# Interface replacements in a nanobody directed at an Asgard FeoA-like protein

The surface covered by this nanobody combines strand, helix and loop segments, with exposed leucine and isoleucine side chains lying among an aspartate and several basic residues. It belongs to the ferrous iron transporter FeoA-like domain-containing protein from the Asgard group. All structures are computer models, and effects on binding are predicted by scoring them, not measured.

Target sequence: MKQLLLLIDIDENKIVLVKEISAGYKAQRFLADLGIHEGERIRVTKNDVGPVIVEVKGTRVAIGRGLAIKVKVLLEE

Starting nanobody: QVQLQESGGGLVQPGGSLRLSCAASGTGYSINNMGWYRQAPGKERELVASIFSDNKTIYAESVEGRFTISRDNVKNTLYLQMNSLKPEDTAMYYCRDYDSRSWGQGTQVTVSS

Structure prediction before any mutation:
């Protein structure tokens, strides 16, 4: 069963589908330039005390917590 | 060390309304980026609504137009106004502080005839 969450909620080694980014245009552009946009699948590699580290198309990207709370994702098993 | 306490749950008939509250406490703490989640029996916890420091909000599609998230920074309290309640909204509702990653203990909402 798929589960709607925010990127900040996702445990390590989980793959999620980006559903919506509720940040302003500048932040959405920043994420899109890194390959992170609605419809993209990303893997959370670290989500502990610092930035959320994700892997998108083989590239590691650090997403600050303030931005990670604004990324709506669907958790797929 | 943020402590979160939900209240306002209860039994309500379909079409009814409830207002949930989440009181935040802790030394020097002010609520900022917060959210409401719910967990129905036999299901995983899911996002209901979030409110951010810039007052932008996110809602789950299933509740958009019926639920309203808000906060009162003077009372350090997060709210969820739930209108037009349906049996499918029956769940334990949790508030979350994103900055501290803290969860509340939950308040039960039951929508039933």
């Amino acid at each position: 069963m798929k589960q709607l969450l925010l990127l900040i909620d996702i445990d390590e080694n989980k793959i999620v589908l980006v559903k919506e980014i509720s940040a302003g245009y500048k932040a959405q552009r920043f994420l899109a330039d890194l390959g992170i946009h609605e419809g993209e699948r990303i893997r959370v590699t670290k989500n502990d005390v610092g930035p959320v580290i994700v892997e998108v198309k083989g590239t590691r990207v650090a997403i600050g917590r303030g931005l990670a709370i604004k990324v709506k994702v669907l958790l797929e098993e | 060390q943020v402590q979160l306490q939900e209240s306002g749950g209860g039994l309500v008939q379909p079409g009814g309304s409830l207002r949930l509250s989440c009181a935040a406490s802790g030394t020097g703490y002010s609520i900022n980026n917060m959210g409401w989640y719910r967990q129905a029996p036999g299901k995983e916890r899911e996002l209901v609504a979030s409110i951010f420091s810039d007052n932008k909000t996110i809602y789950a599609e299933s509740v958009e137009g019926r639920f309203t998230i808000s906060r009162d920074n003077v009372k350090n309290t997060l709210y969820l106004q739930m209108n037009s309640l349906k049996p499918e909204d029956t769940a334990m509702y949790y508030c979350r502080d994103y900055d501290s990653r803290s969860w509340g203990q939950g308040t039960q909402v039951t929508v039933s005839s």

Numbering is sequential along each chain and follows no antibody scheme. In the starting model, the binder's three complementarity-determining regions (CDRs) meet target residues including L6, I8, D9, R65, I69 and K70, while its framework lies against the target strand from Q3 to L6. Each variant is compared with the baseline, the best design up to that point.

## K56→A

Replacing K56 in CDR2 with alanine gives a variant inferior to the starting design by the score. The lysine only grazes target S22, yet the alanine variant cannot be placed on the target with confidence. So marginal a contact does not explain the result, and K56 stays.

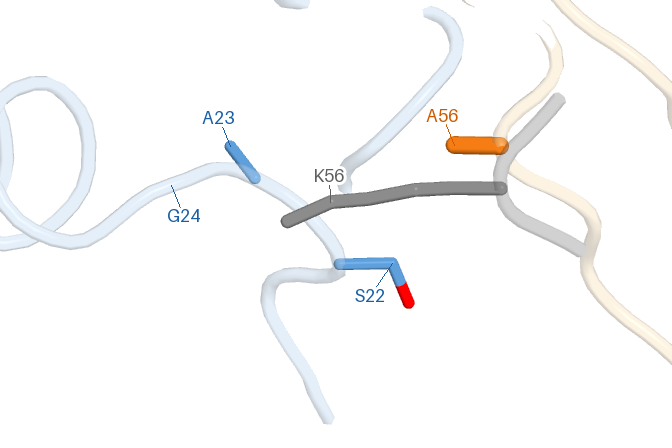
K56→A beside target S22, A23 and G24, with the old side chain in gray, the new one in orange and target residues in blue. In every panel, a dashed line is a polar contact in that particular model; the text goes by what most predictions agree on, which may be fewer bonds.

## F52→L

With F52→L in CDR2, the modelled interface deteriorates. The baseline phenylalanine rests against target I69 and K70, whereas the variant has no reliable docked arrangement. Leucine is also hydrophobic but may lack the broad, flat face needed to cover both residues, and it is not adopted.

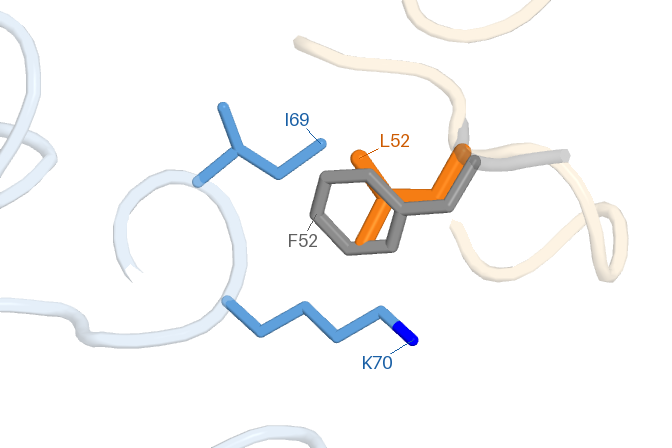
F52→L with target I69 and K70.

## Y98→N

The CDR3 replacement Y98→N is inferior by the score. Tyrosine lies against target L6, I8 and I69 and forms a backbone hydrogen bond to target R65. The variant's contacts are uncertain, but a small polar amide is plausibly a poor partner for these aliphatic side chains. The baseline is unchanged.

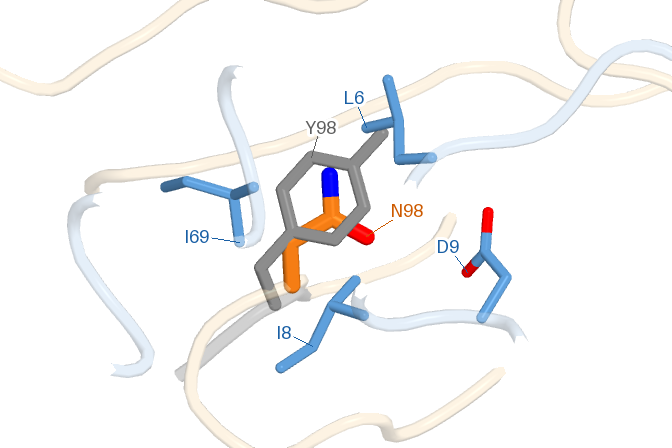
Y98→N, superimposed on the baseline pose, with target L6, I8, D9 and I69.

## N33→V

The modelled interface deteriorates when N33 in CDR1 becomes valine. Asparagine contacts target I69, a neighbour that might seem to suit a nonpolar residue, but the valine variant yields no dependable pose. The contacts leave the cause open, and N33 is retained.

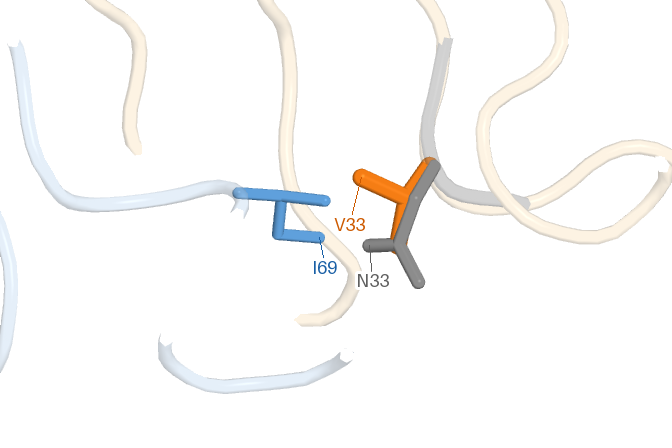
N33→V, overlaid on the baseline pose, next to target I69.

## I58→L

Exchanging I58 in CDR2 for leucine proves inferior by the score. Isoleucine sits against target S22 and K70, while the placement of the variant is unresolved. Because the two residues are isomers, the position of the branch may matter more here than size. I58 remains.

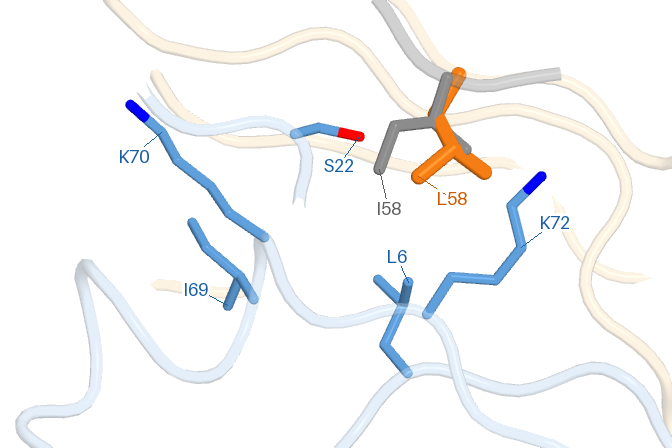
I58→L among target L6, S22, I69, K70 and K72.

## F52→W

F52→W causes the modelled interface to deteriorate. The phenyl ring contacts target I69 and K70, but no trustworthy pose shows what the larger indole does. Taken with the leucine variant, this suggests that the site is sensitive to shape and gains nothing from bulk alone. Tryptophan is set aside.

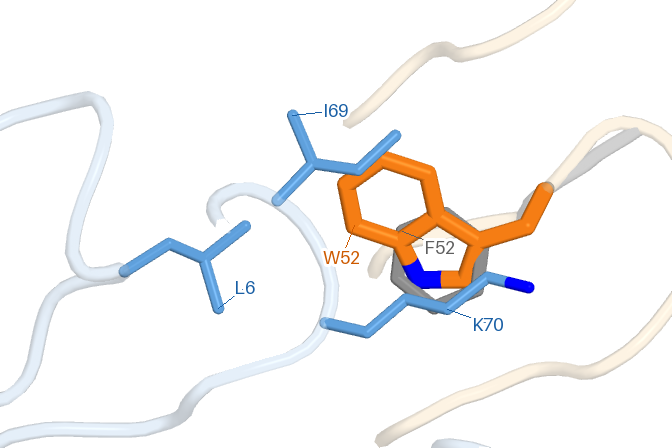
F52→W, placed on the baseline pose, with target L6, I69 and K70.

## D99→N

By the score, D99→N in CDR3 is inferior to the baseline. D99 makes a backbone hydrogen bond to target R65 that asparagine could in principle preserve, although the variant's model is too uncertain to tell. Removing a negative charge near that arginine is a possible cause. The aspartate is kept.

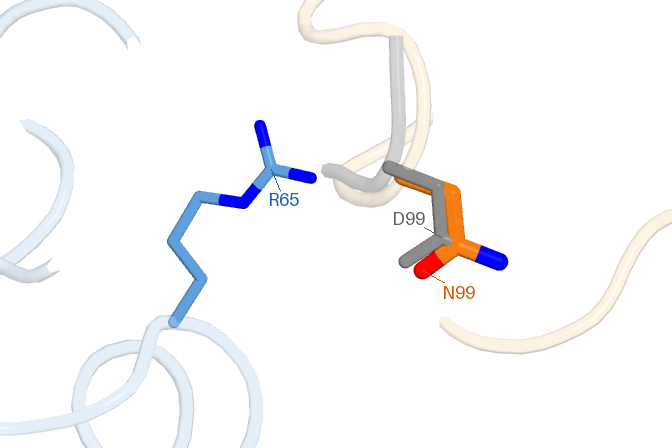
D99→N near target R65.

## Y98→S

When serine replaces Y98, the modelled interface deteriorates, and the baseline stands. No confident arrangement emerges to compare with the tyrosine's packing against target L6, I8 and I69. Like asparagine, serine probably offers this patch too little nonpolar surface.

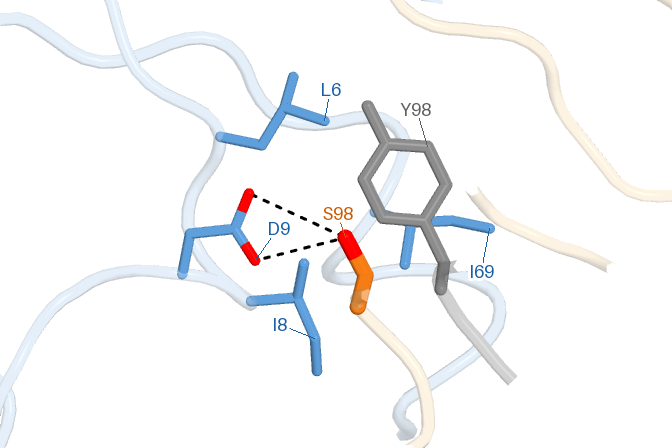
Y98→S with target L6, I8, D9 and I69.

## R96→K

The variant carrying R96→K in CDR3 is inferior by the score and is not carried forward. Arginine forms a salt bridge with target D9. Lysine preserves the charge, but the complex is no longer modelled reliably, so positive charge alone appears insufficient in this sequence background.

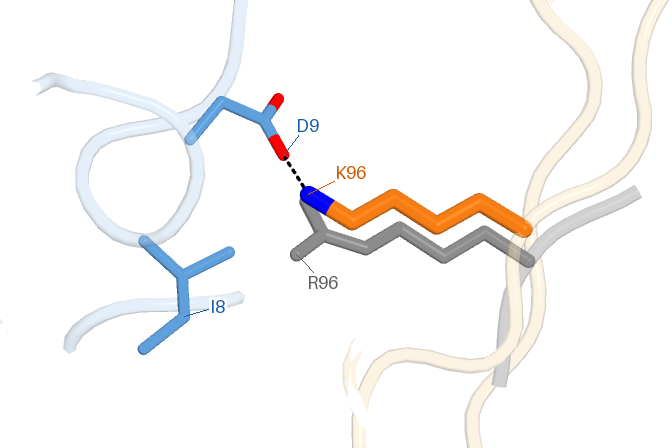
R96→K beside target I8 and D9.

## Y98→L

With Y98→L, the modelled interface improves greatly, and this variant becomes the baseline. Leucine retains the packing against target L6 and I69, while giving up the tyrosine's contact with target I8 and the backbone hydrogen bond to target R65. Elsewhere, binder framework residue L47 gains packing against target L4, L5 and K72.

Unlike asparagine and serine, leucine reduces bulk while remaining hydrophobic. A reasonable inference is that it fits the aliphatic patch better than tyrosine and lets the framework settle against the target strand.

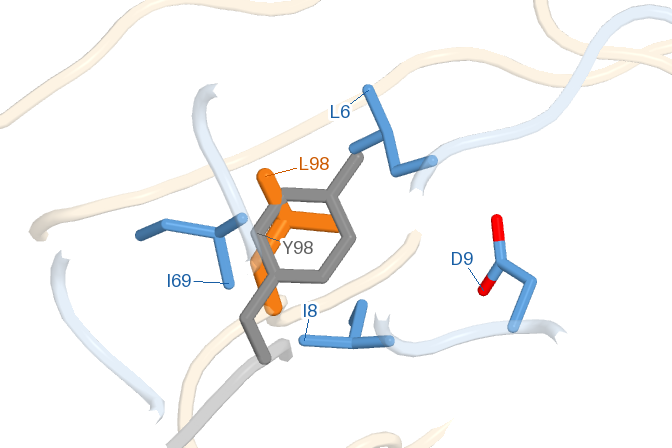
Y98→L with target L6, I8, D9 and I69.

## L98→I

Against the new baseline, L98→I is inferior by the score. Isoleucine still touches target I69 but no longer reaches target L6. Binder L47 also loses its packing against target L5 and K72, as does binder R101 against target R65. Branching closer to the backbone seems to keep the side chain from spanning the patch, so hydrophobicity is only part of the requirement. L98 is retained.

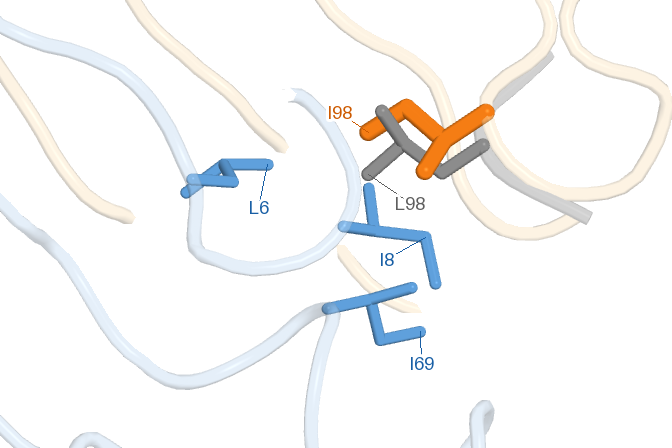
L98→I facing target L6, I8 and I69.

## R101→H

Substituting histidine for R101 in CDR3 makes the modelled interface deteriorate. Arginine hydrogen-bonds to target N47 and the backbone of target D48, and lies against target R65 despite their like charges. Histidine instead contacts target I8 and hydrogen-bonds to R65. These contacts, even with the likely relief of repulsion, apparently do not make up for those lost, and the baseline holds.

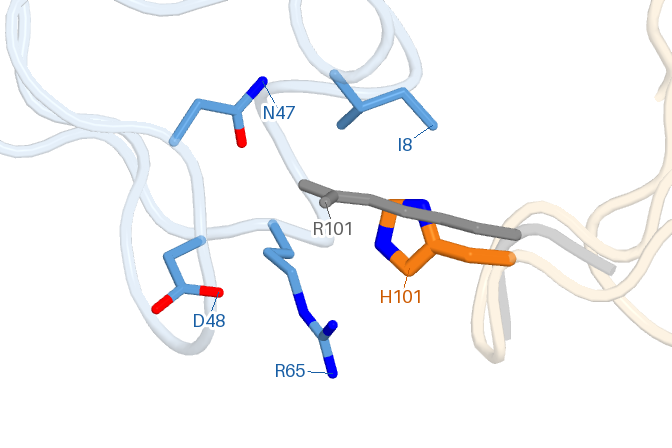
R101→H with target I8, N47, D48 and R65.

## K56→Y

K56→Y is far inferior by the score and is discarded. In this baseline, lysine just brushes target S22, A23 and G24, and with tyrosine the binder has no well-defined placement. Both alanine and tyrosine remove a flexible, positively charged side chain, which may matter, but the faint contacts do not account for so large a loss.

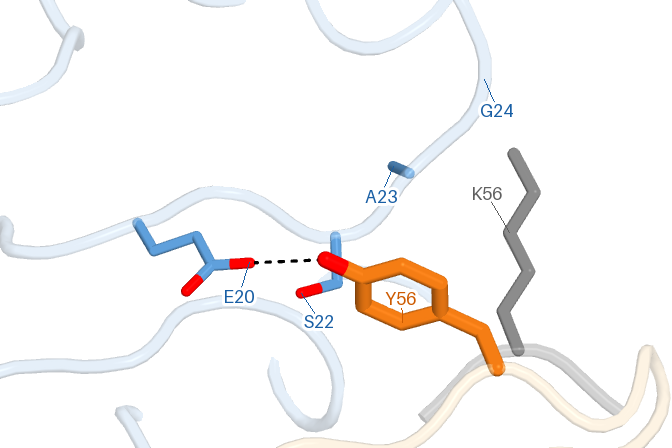
K56→Y near target E20, S22, A23 and G24.

## R96→K in the L98 background

Repeated on the baseline containing L98, R96→K leaves the modelled interface essentially unchanged in score. Lysine maintains the salt bridge with target D9, although binder R101 loses its packing against target R65. The contrast with the earlier lysine variant suggests that L98 makes the interface more tolerant of this conservative exchange. With no clear gain, R96 stays.

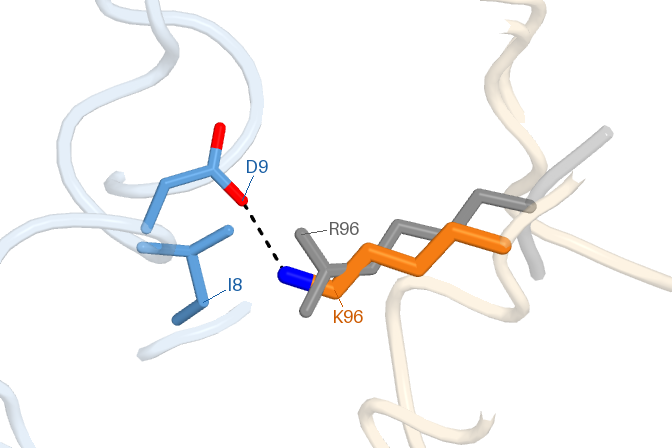
R96→K in the L98 background, with target I8 and D9.

## R96→N

The modelled interface deteriorates sharply with R96→N. Asparagine is shorter than arginine and uncharged, so it cannot reproduce the salt bridge with target D9, and the variant lacks a credible pose. Since lysine is tolerated in the same background, a positive charge able to reach D9 is probably the important feature. Arginine is again retained.

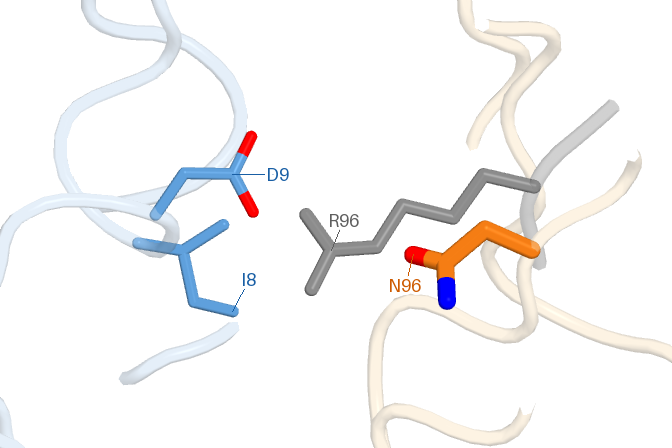
R96→N beside target I8 and D9.

## R101→E

R101→E is superior by the score and enters the baseline. Glutamate gives up the arginine's hydrogen bonds to target N47 and D48, but packs against target I8 and forms a salt bridge with target R65. Binder L47 loses its contact with target K72.

The likely benefit is that a repulsive pairing with R65 becomes an attractive one. Histidine reaches the same target residues without improving the design, which points to the negative charge as the useful difference.

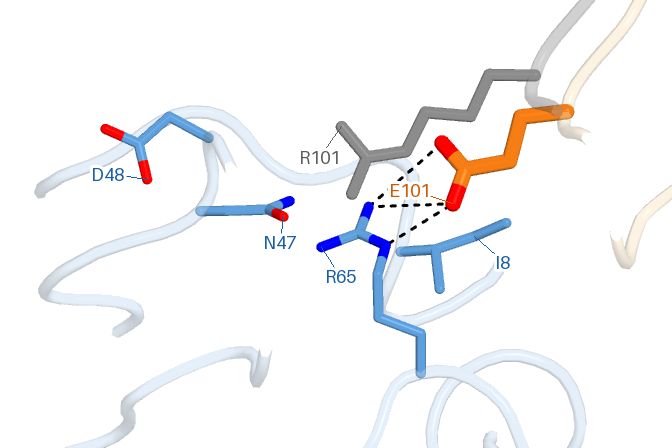
R101→E with target I8, N47, D48 and R65.

## F52→Y

On replacing F52 with tyrosine, the modelled interface improves, and the change is carried forward. The ring keeps the baseline's contacts with target S22, I69 and K70, and the residue adds a hydrogen bond to the backbone of I69. Binder L47 regains its packing against target K72. Whereas leucine and tryptophan alter the shape at this site, tyrosine preserves the phenyl ring and adds a hydroxyl, which plausibly supplies a polar anchor at no cost in packing.

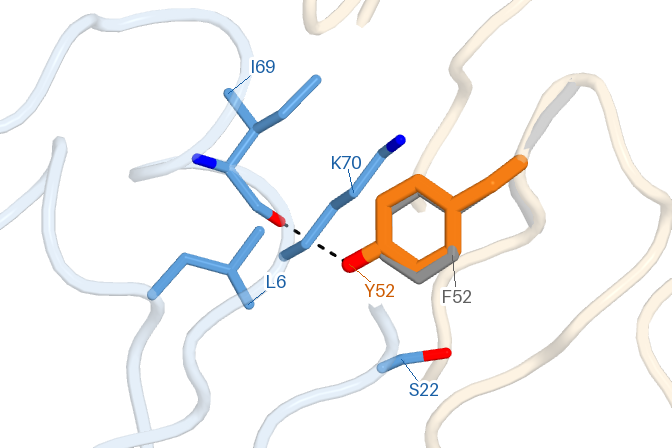
F52→Y with target L6, S22, I69 and K70.

## The design combining F52→Y, Y98→L and R101→E

The best design overall carries these three replacements. It is far superior to the starting nanobody by the score, and its interface is predicted with confidence.

Final sequence: QVQLQESGGGLVQPGGSLRLSCAASGTGYSINNMGWYRQAPGKERELVASIYSDNKTIYAESVEGRFTISRDNVKNTLYLQMNSLKPEDTAMYYCRDLDSESWGQGTQVTVSS

Some peripheral contacts also differ from the start. Binder E61 now forms a salt bridge with target K72, and the one between binder D54 and target K70 is absent. Neither shift can be assigned to a particular replacement.

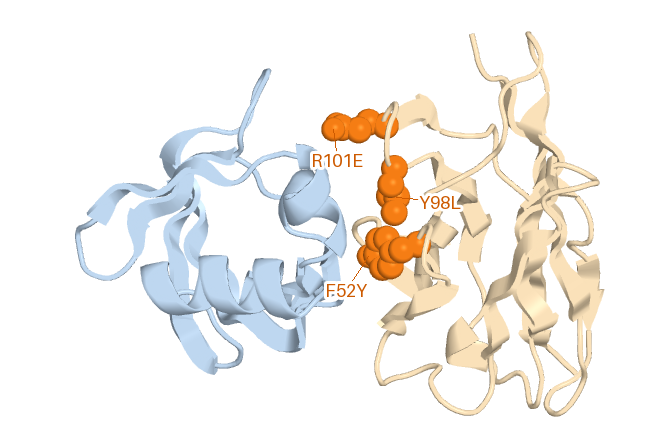
The whole final complex, with the target in pale blue, the binder in pale orange and the side chains that differ from the start as orange spheres.

## What the predictions favor for this target

The predictions favor closely fitted nonpolar side chains flanked by complementary charges. Binder position 98 is best served by leucine, which spans target L6 and I69, and position 52 by tyrosine, which covers target S22, I69 and K70 and bonds to the target backbone. Position 96 calls for a long cationic side chain facing target D9, either arginine or, alongside L98, lysine. Position 101 favors glutamate opposite target R65.

The framework also carries part of the modelled interface, although it is not varied here. Binder L47 pairs backbone to backbone with target L4, and binder Y37 hydrogen-bonds to target D9.

The models disfavor small polar residues or isoleucine at binder position 98, leucine or tryptophan at 52, histidine at 101 and, especially, neutral asparagine at 96. They also prefer the binder's original N33, K56, I58 and D99 to the replacements tried, so even a light contact or a conservative exchange should not be assumed safe.